# Mutating a nanobody against a Methylobacterium DUF1476 protein

The starting design is a 124-residue nanobody (VHH) that sits against a largely helical surface of its target, a DUF1476 domain-containing protein from Methylobacterium. All structures and outcomes here are computed by a model, and none has been tested experimentally.

Target sequence: MLKAFEERERAAELLFVRGEEMRFAAHCYAVRSLAAYAMRKLGVDGQTSEAYARALIATLIEGVADDEALITRVQADLAANGVDVPLAELRIELMRSTAQTAGAAGLMSAELNQSSRSQPVV

Starting nanobody: QVQLVESGGGLVQAGGSLRLSCAASERTIRFLSMGWFRQAPGKEREFVAAIDPLGDLTDYADSVKGRFTISRDNNKNTISLQMNSLKPEDTAVYYCAAARSLLGIRSEKNYDHWGQGTQVTVSS

A model of the two together, with the target as the first chain:
Amino acid sequence: MLKAFEERERAAELLFVRGEEMRFAAHCYAVRSLAAYAMRKLGVDGQTSEAYARALIATLIEGVADDEALITRVQADLAANGVDVPLAELRIELMRSTAQTAGAAGLMSAELNQSSRSQPVV
Amino acid sequence: QVQLVESGGGLVQAGGSLRLSCAASERTIRFLSMGWFRQAPGKEREFVAAIDPLGDLTDYADSVKGRFTISRDNNKNTISLQMNSLKPEDTAVYYCAAARSLLGIRSEKNYDHWGQGTQVTVSS
């Protein structure tokens, strides 16, 4: 009885940690997509675009503030290189990338439900 | 506050080499782009080289390309400028600077923190 309760509690803790890791990874992918969007406006090659994305993600890993701080930094980087992009445009692009990650998760959920639904209940 | 201290300047013969170093007081410098600028007597300060926070990208003024190499060691919070094949025209005070932009930056207006400078004199 007590051992089974402790095992369920531990399992719930592991699922929570995995959920947080997946959310952070999804956020990194969204930020990576924003970086690629911005670097296309500069017309830079793939090596430069990837280096920028890595640098931006490094600031995220080290506990940089919210999404507004990230898009403000991207805007400043573009402006420093002669390209003016409104914050609203960058915000929309980050939201789009985030929604695509959420959409992919929803698609996975739908596939699991579809698999469950196709199994006969006896 | 971030403090930047340059070292390694001095007198050298034309064709010689020098290595400048820039030490930063805080680890937060590792998230900053770093640059070297120089100012000769009677001239405006000019861009020399820049490096992004991770050291993946570098940029150089045309006048130093192929002769100067910028590098950084984020574990030691230092930025270096290896200057080879020095010319009398390279004589100047050299400044280390830091910017929050993640791309290499040529304009000094985008740099928030500056060192005091180190003199480089190249004799004929």

Residues are numbered sequentially along each chain, not by an antibody scheme. In the nanobody's CDR1, Arg30 forms a salt bridge with target Glu62, and Phe31 packs against target Ala58, Thr59 and Glu62. In CDR2, Leu54, Asp56 and Leu57 cover the target from Thr48 to Ala58, with Asp56 pairing with target Arg54. In CDR3, Arg100 and Ser101 hydrogen-bond to target Arg73 and Asp77 respectively, while Leu102 and Leu103 flank target Tyr52.

Each mutant is built on the current lead, the best design so far, and compared with it.

## 1. F31H

What does F31H in CDR1 do to the starting design?

Prediction: The effect is about neutral, and the lead stays. Phe31 packs against target Ala58, Thr59 and Glu62. The smaller, more polar histidine gives up Ala58 but adds a hydrogen bond to Glu62, so loss and gain may cancel.

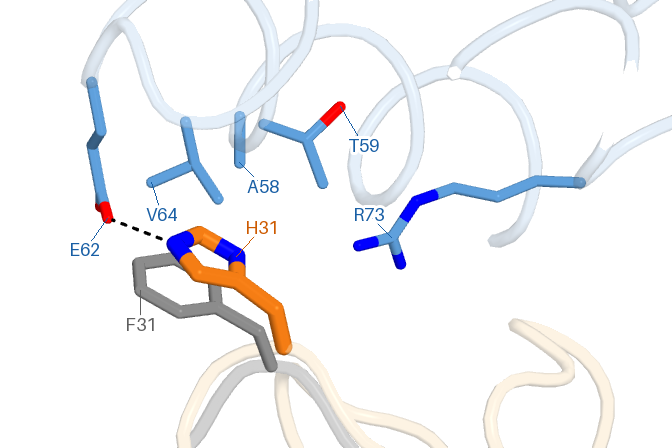
F31H with target Ala58, Thr59, Glu62, Val64 and Arg73; close-ups show the old side chain in gray, the new one in orange and target residues in blue. These views use one predicted model apiece and draw its polar contacts as dashes; only those that persist from model to model count as bonds in the text.

## 2. L57F

How does the design respond to L57F in CDR2?

Prediction: By the model, it is far less likely to bind, so the mutation is dropped. Leu57 rests on target Thr48 and Ala51, whereas the mutant has no reliable placement. Both side chains are hydrophobic, which suggests that the larger, rigid ring fits this stretch of helix poorly.

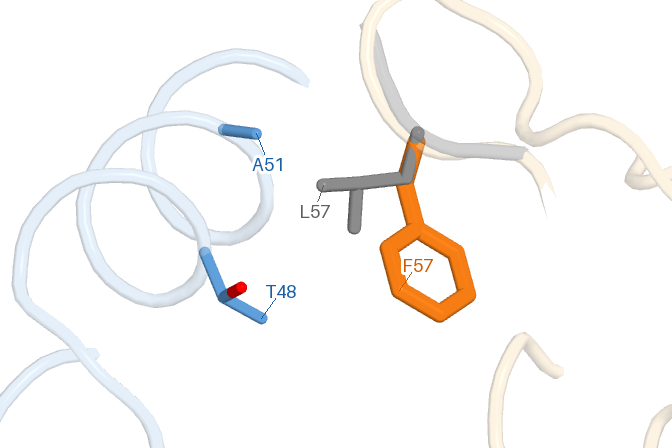
L57F laid onto the earlier pose, with target Thr48 and Ala51.

## 3. L54Q, S101Q and L103G

What happens when L54Q in CDR2 joins S101Q and L103G in CDR3?

Prediction: The effect is strongly negative, and the lead is unchanged. In the lead, Leu54 packs on target Arg54, Ala55 and Ala58, Ser101 hydrogen-bonds to target Asp77, and Leu103 touches target Met39 and Tyr52. The model cannot dock the mutant confidently. Losing hydrophobic surface in both loops is a plausible cause, but no single mutation can be blamed.

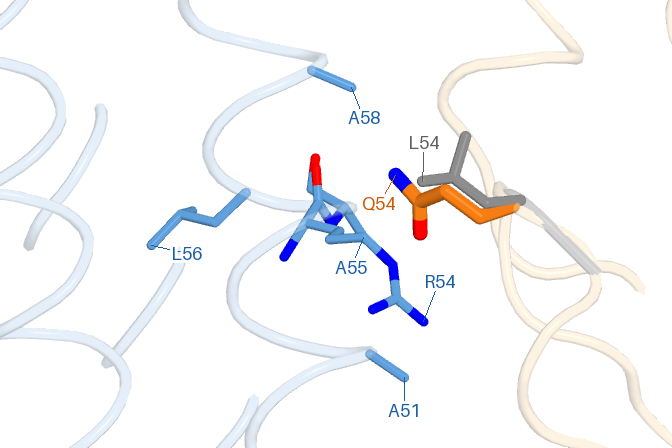
L54Q laid onto the earlier pose, with target Ala51, Arg54, Ala55, Leu56 and Ala58.

## 4. D52L, D56E and L102D

How do D52L and D56E in CDR2 combine with L102D in CDR3?

Prediction: Binding becomes much less likely, and the set is discarded. The nanobody's Asp52 only grazes target Ala51, while its Asp56 packs there and pairs with target Arg54. Leu102 nestles among target Tyr52, Ala55, Leu56 and Arg73, its backbone hydrogen-bonded to Asp77. No dependable pose remains. Putting a carboxylate on that mostly nonpolar patch may be costly, though the other mutations could contribute.

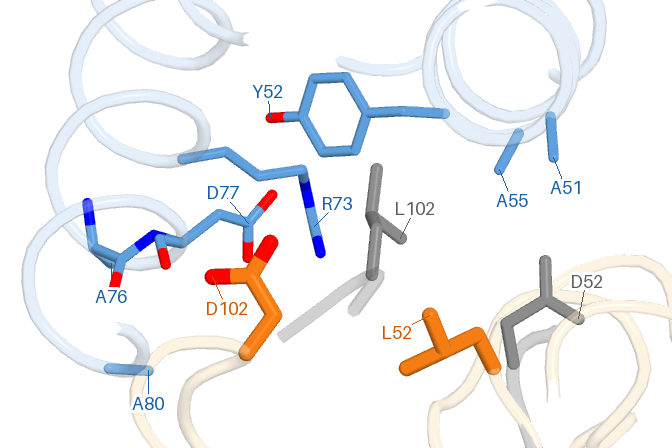
L102D and D52L laid onto the earlier pose, with target Ala51, Tyr52, Ala55, Arg73, Ala76, Asp77 and Ala80.

## 5. L54E

What is the effect of L54E in CDR2?

Prediction: It is negative, so leucine stays. Glutamate could in principle pair with target Arg54, but the model finds no convincing arrangement. The nanobody's Leu54 also covers target Ala55 and Ala58, whose methyl groups probably suit a hydrocarbon partner better than a charged one.

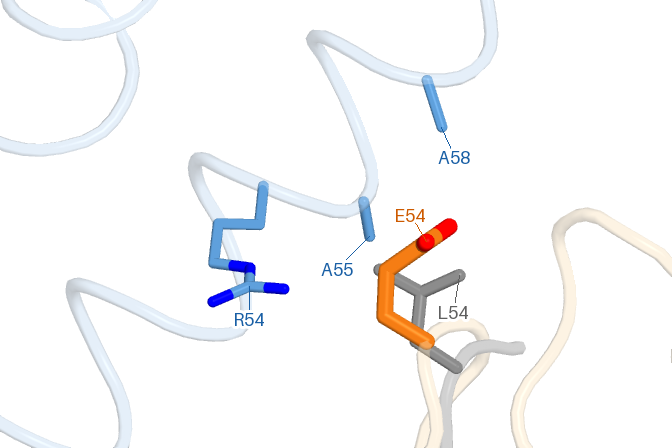
L54E with target Arg54, Ala55 and Ala58.

## 6. R100E

What follows from the charge reversal R100E in CDR3?

Prediction: The mutant is more likely to bind, by the model, and becomes the current lead. Either residue makes a backbone hydrogen bond to target Arg73, and the nanobody's Asn110 now bonds to the backbone of target Ala80. Replacing a positive charge near Arg73 with a negative one may relieve repulsion, although no salt bridge appears.

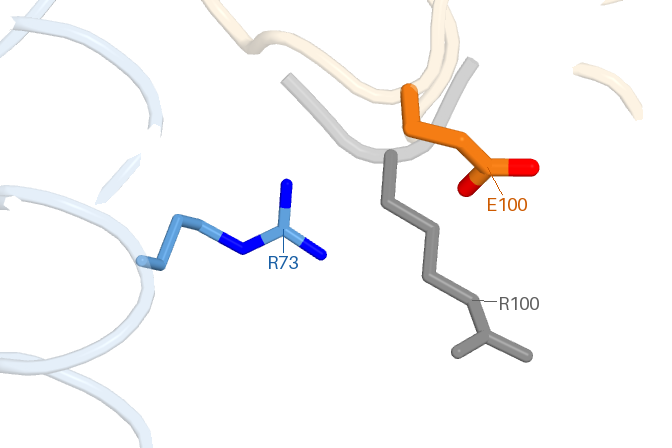
R100E with target Arg73.

## 7. F31H with Glu100 in place

What does F31H do in a lead that carries R100E?

Prediction: The effect is strongly positive, and this mutant takes over as lead. His31 keeps phenylalanine's packing on target Ala58, Thr59 and Glu62, reaches Val64 and hydrogen-bonds to Glu62. The nanobody's Pro53 and Asp56 pick up packing on target Ala55 and Ala51 respectively, while the Asn110 bond disappears.

Unlike in mutant 1, histidine gains its hydrogen bond without surrendering Ala58, perhaps because Glu100 lets the nanobody settle differently. A mutation's value can depend on its background.

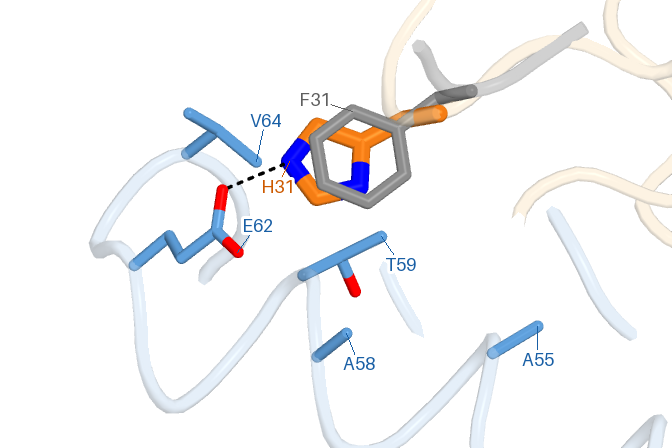
F31H with target Ala55, Ala58, Thr59, Glu62 and Val64.

## 8. I105V

How does the lead respond to I105V in CDR3?

Prediction: It becomes far less likely to bind, so Ile105 is retained. Neither side chain touches the target consistently, and the mutant even adds packing of Leu54 on target Ala58 and Leu103 on target Asp77. The contacts do not explain the loss.

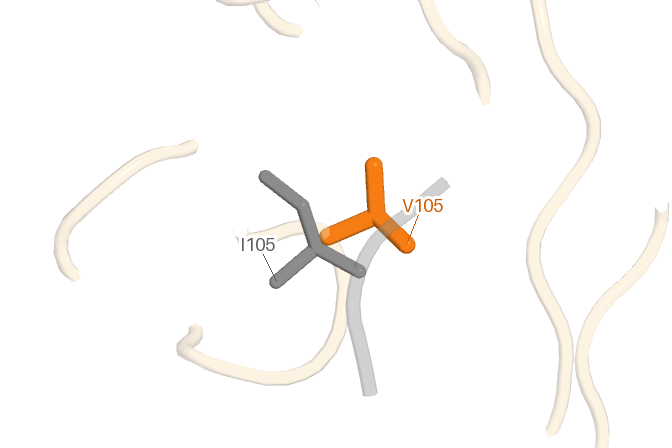
I105V, with no target residue close enough to draw.

## 9. L32Y

What does L32Y in CDR1 change?

Prediction: The effect is negative, and the mutation is left behind. Neither leucine nor tyrosine holds a lasting contact with the target. The nanobody's Glu100 gains a salt bridge to target Arg73, so the contacts leave the decline unexplained. An attractive new interaction does not guarantee a better design.

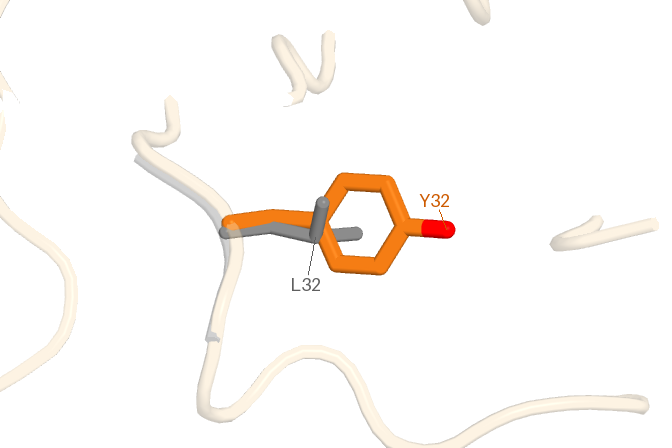
L32Y, with no target residue close enough to draw.

## 10. G104I, I105V and N110D

What comes of making G104I, I105V and N110D together in CDR3?

Prediction: The model finds binding more likely, and all three pass into the new lead. Positions 104 and 105 have no stable target contact before or after, and Asp110, like asparagine, just brushes target Ala80. The nanobody's Leu54 gains packing on target Ala58, but it also does so in mutant 8, making that a weak explanation. The mutations may reshape the loop together. None can be credited individually, and I105V alone is unfavorable.

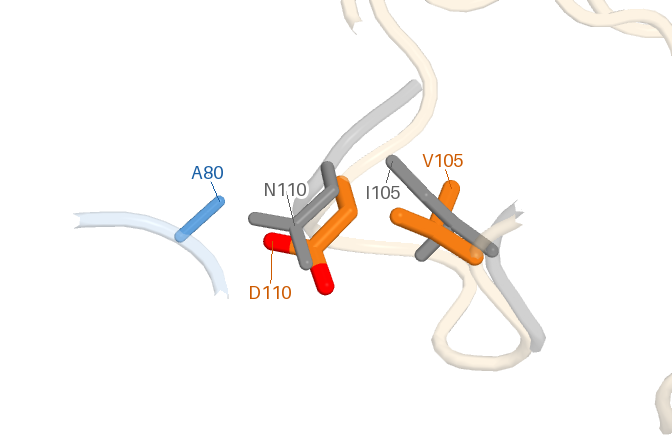
N110D and I105V with target Ala80.

## 11. L103P

What is the consequence of L103P in CDR3?

Prediction: The effect is large and negative, leaving the lead as it is. Leu103 packs against target Met39 and Tyr52, and with proline the docking becomes uncertain. Proline has less reach and restricts the backbone, so it may both lose that packing and distort the loop.

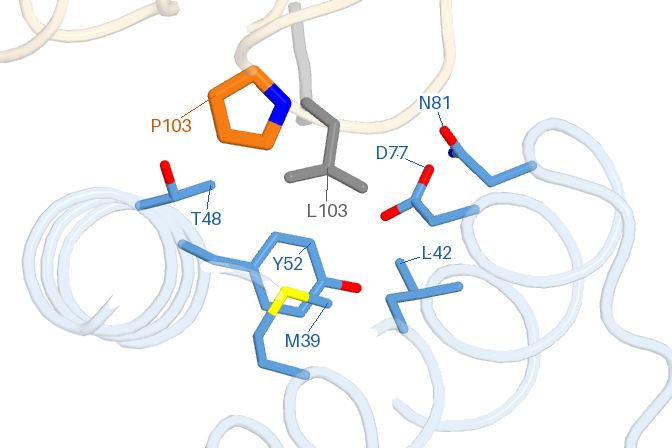
L103P with target Met39, Leu42, Thr48, Tyr52, Asp77 and Asn81.

## 12. E100R

What happens when E100R restores the original CDR3 residue?

Prediction: By the model, binding is far less likely, so Glu100 remains. The backbone hydrogen bond to target Arg73 survives, while the nanobody's Leu54 loses target Ala58. Together with mutant 6, this favors glutamate over arginine in two backgrounds, consistent with an effect of charge near Arg73.

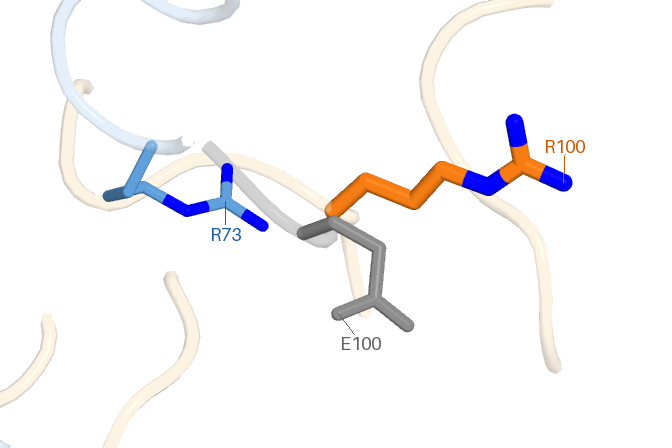
E100R with target Arg73.

## 13. E100G, S101L and L102P

How does CDR3 respond to E100G, S101L and L102P?

Prediction: The effect is sharply negative, and none is kept. In the lead, this segment hydrogen-bonds to target Arg73 and Asp77 and sets Leu102 against target Tyr52, Ala55 and Leu56. The mutant has no trustworthy pose. It lacks the negative charge, serine's hydroxyl and the backbone NH at 102, and any of these losses could matter.

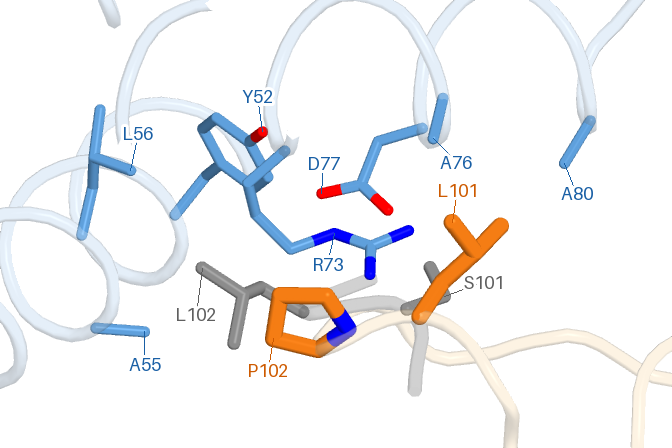
L102P and S101L laid onto the earlier pose, with target Tyr52, Ala55, Leu56, Arg73, Ala76, Asp77 and Ala80.

## 14. P53K, L54N and L102V

What results from P53K and L54N in CDR2 with L102V in CDR3?

Prediction: The mutant is much less likely to bind and is set aside. The nanobody's Pro53, Leu54 and Leu102 all converge on target Ala55, and after their replacement the model settles on no clear pose. Lysine and asparagine add polarity while valine shortens the reach, which may jointly undo this hydrophobic cluster.

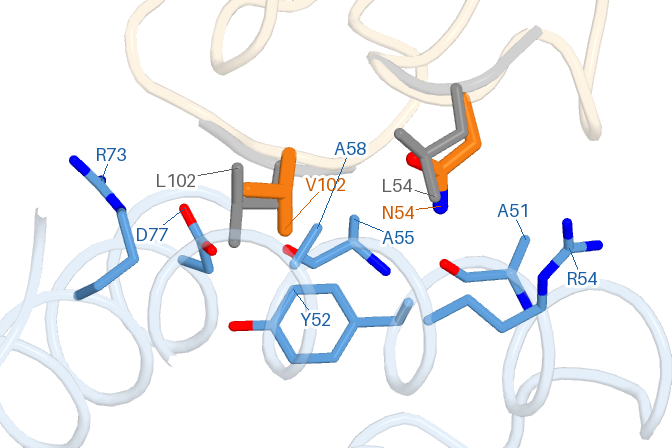
L102V and L54N laid onto the earlier pose, with target Ala51, Tyr52, Arg54, Ala55, Ala58, Arg73 and Asp77.

## 15. P53R, L102I and L103K

How does P53R in CDR2 fare alongside L102I and L103K in CDR3?

Prediction: The effect is strongly negative, and the lead holds. Charged residues replace Pro53, which rests on target Ala55, and Leu103, which meets target Met39 and Tyr52. Isoleucine keeps position 102 hydrophobic but branches closer to the backbone. The mutant cannot be placed with confidence. The charges are plausible culprits, but isoleucine's share is unknown.

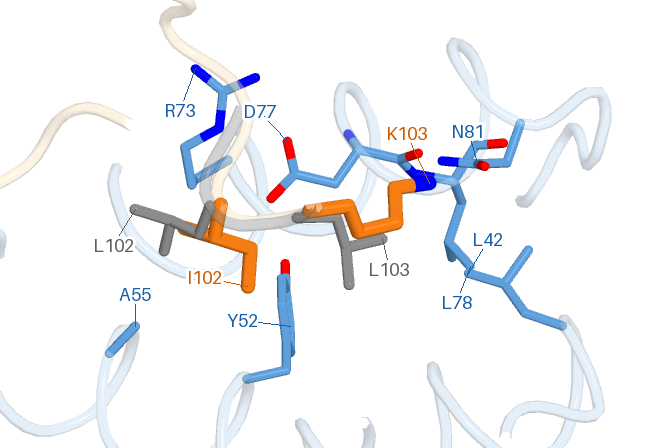
L102I and L103K laid onto the earlier pose, with target Leu42, Tyr52, Ala55, Arg73, Asp77, Leu78 and Asn81.

## What this target wants

The best design overall is mutant 10, carrying F31H, R100E, G104I, I105V and N110D. Its interface is modelled with confidence, and it is predicted to be far more likely to bind than the start.

Final nanobody: QVQLVESGGGLVQAGGSLRLSCAASERTIRHLSMGWFRQAPGKEREFVAAIDPLGDLTDYADSVKGRFTISRDNNKNTISLQMNSLKPEDTAVYYCAAAESLLIVRSEKDYDHWGQGTQVTVSS

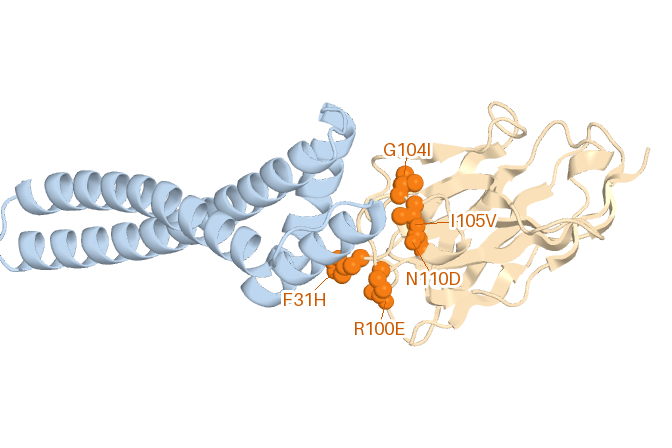
The final complex, with the target in pale blue, the nanobody in pale orange and side chains that differ from the start as orange spheres.

The predictions favor a hydrophobic center: nanobody Pro53, Leu54, Leu57, Leu102 and Leu103 covering the target helix around Ala51, Tyr52, Ala55 and Ala58, and reaching Met39. Single mutations support leucine at 54, 57 and 103, while Pro53 and Leu102 are changed only in combinations.

Around that center, they favor complementary polar groups: Glu100 near target Arg73 and, with it, His31 bonding to target Glu62. The design also retains Arg30 with target Glu62, Asp56 with target Arg54 and Ser101 with target Asp77, though none is tested alone. Ile104, Val105 and Asp110 are supported only as a set.

The predictions argue against charged or polar replacements in the hydrophobic center, and against phenylalanine at nanobody position 57, proline at 103, arginine at 100, tyrosine at 32 and I105V on its own.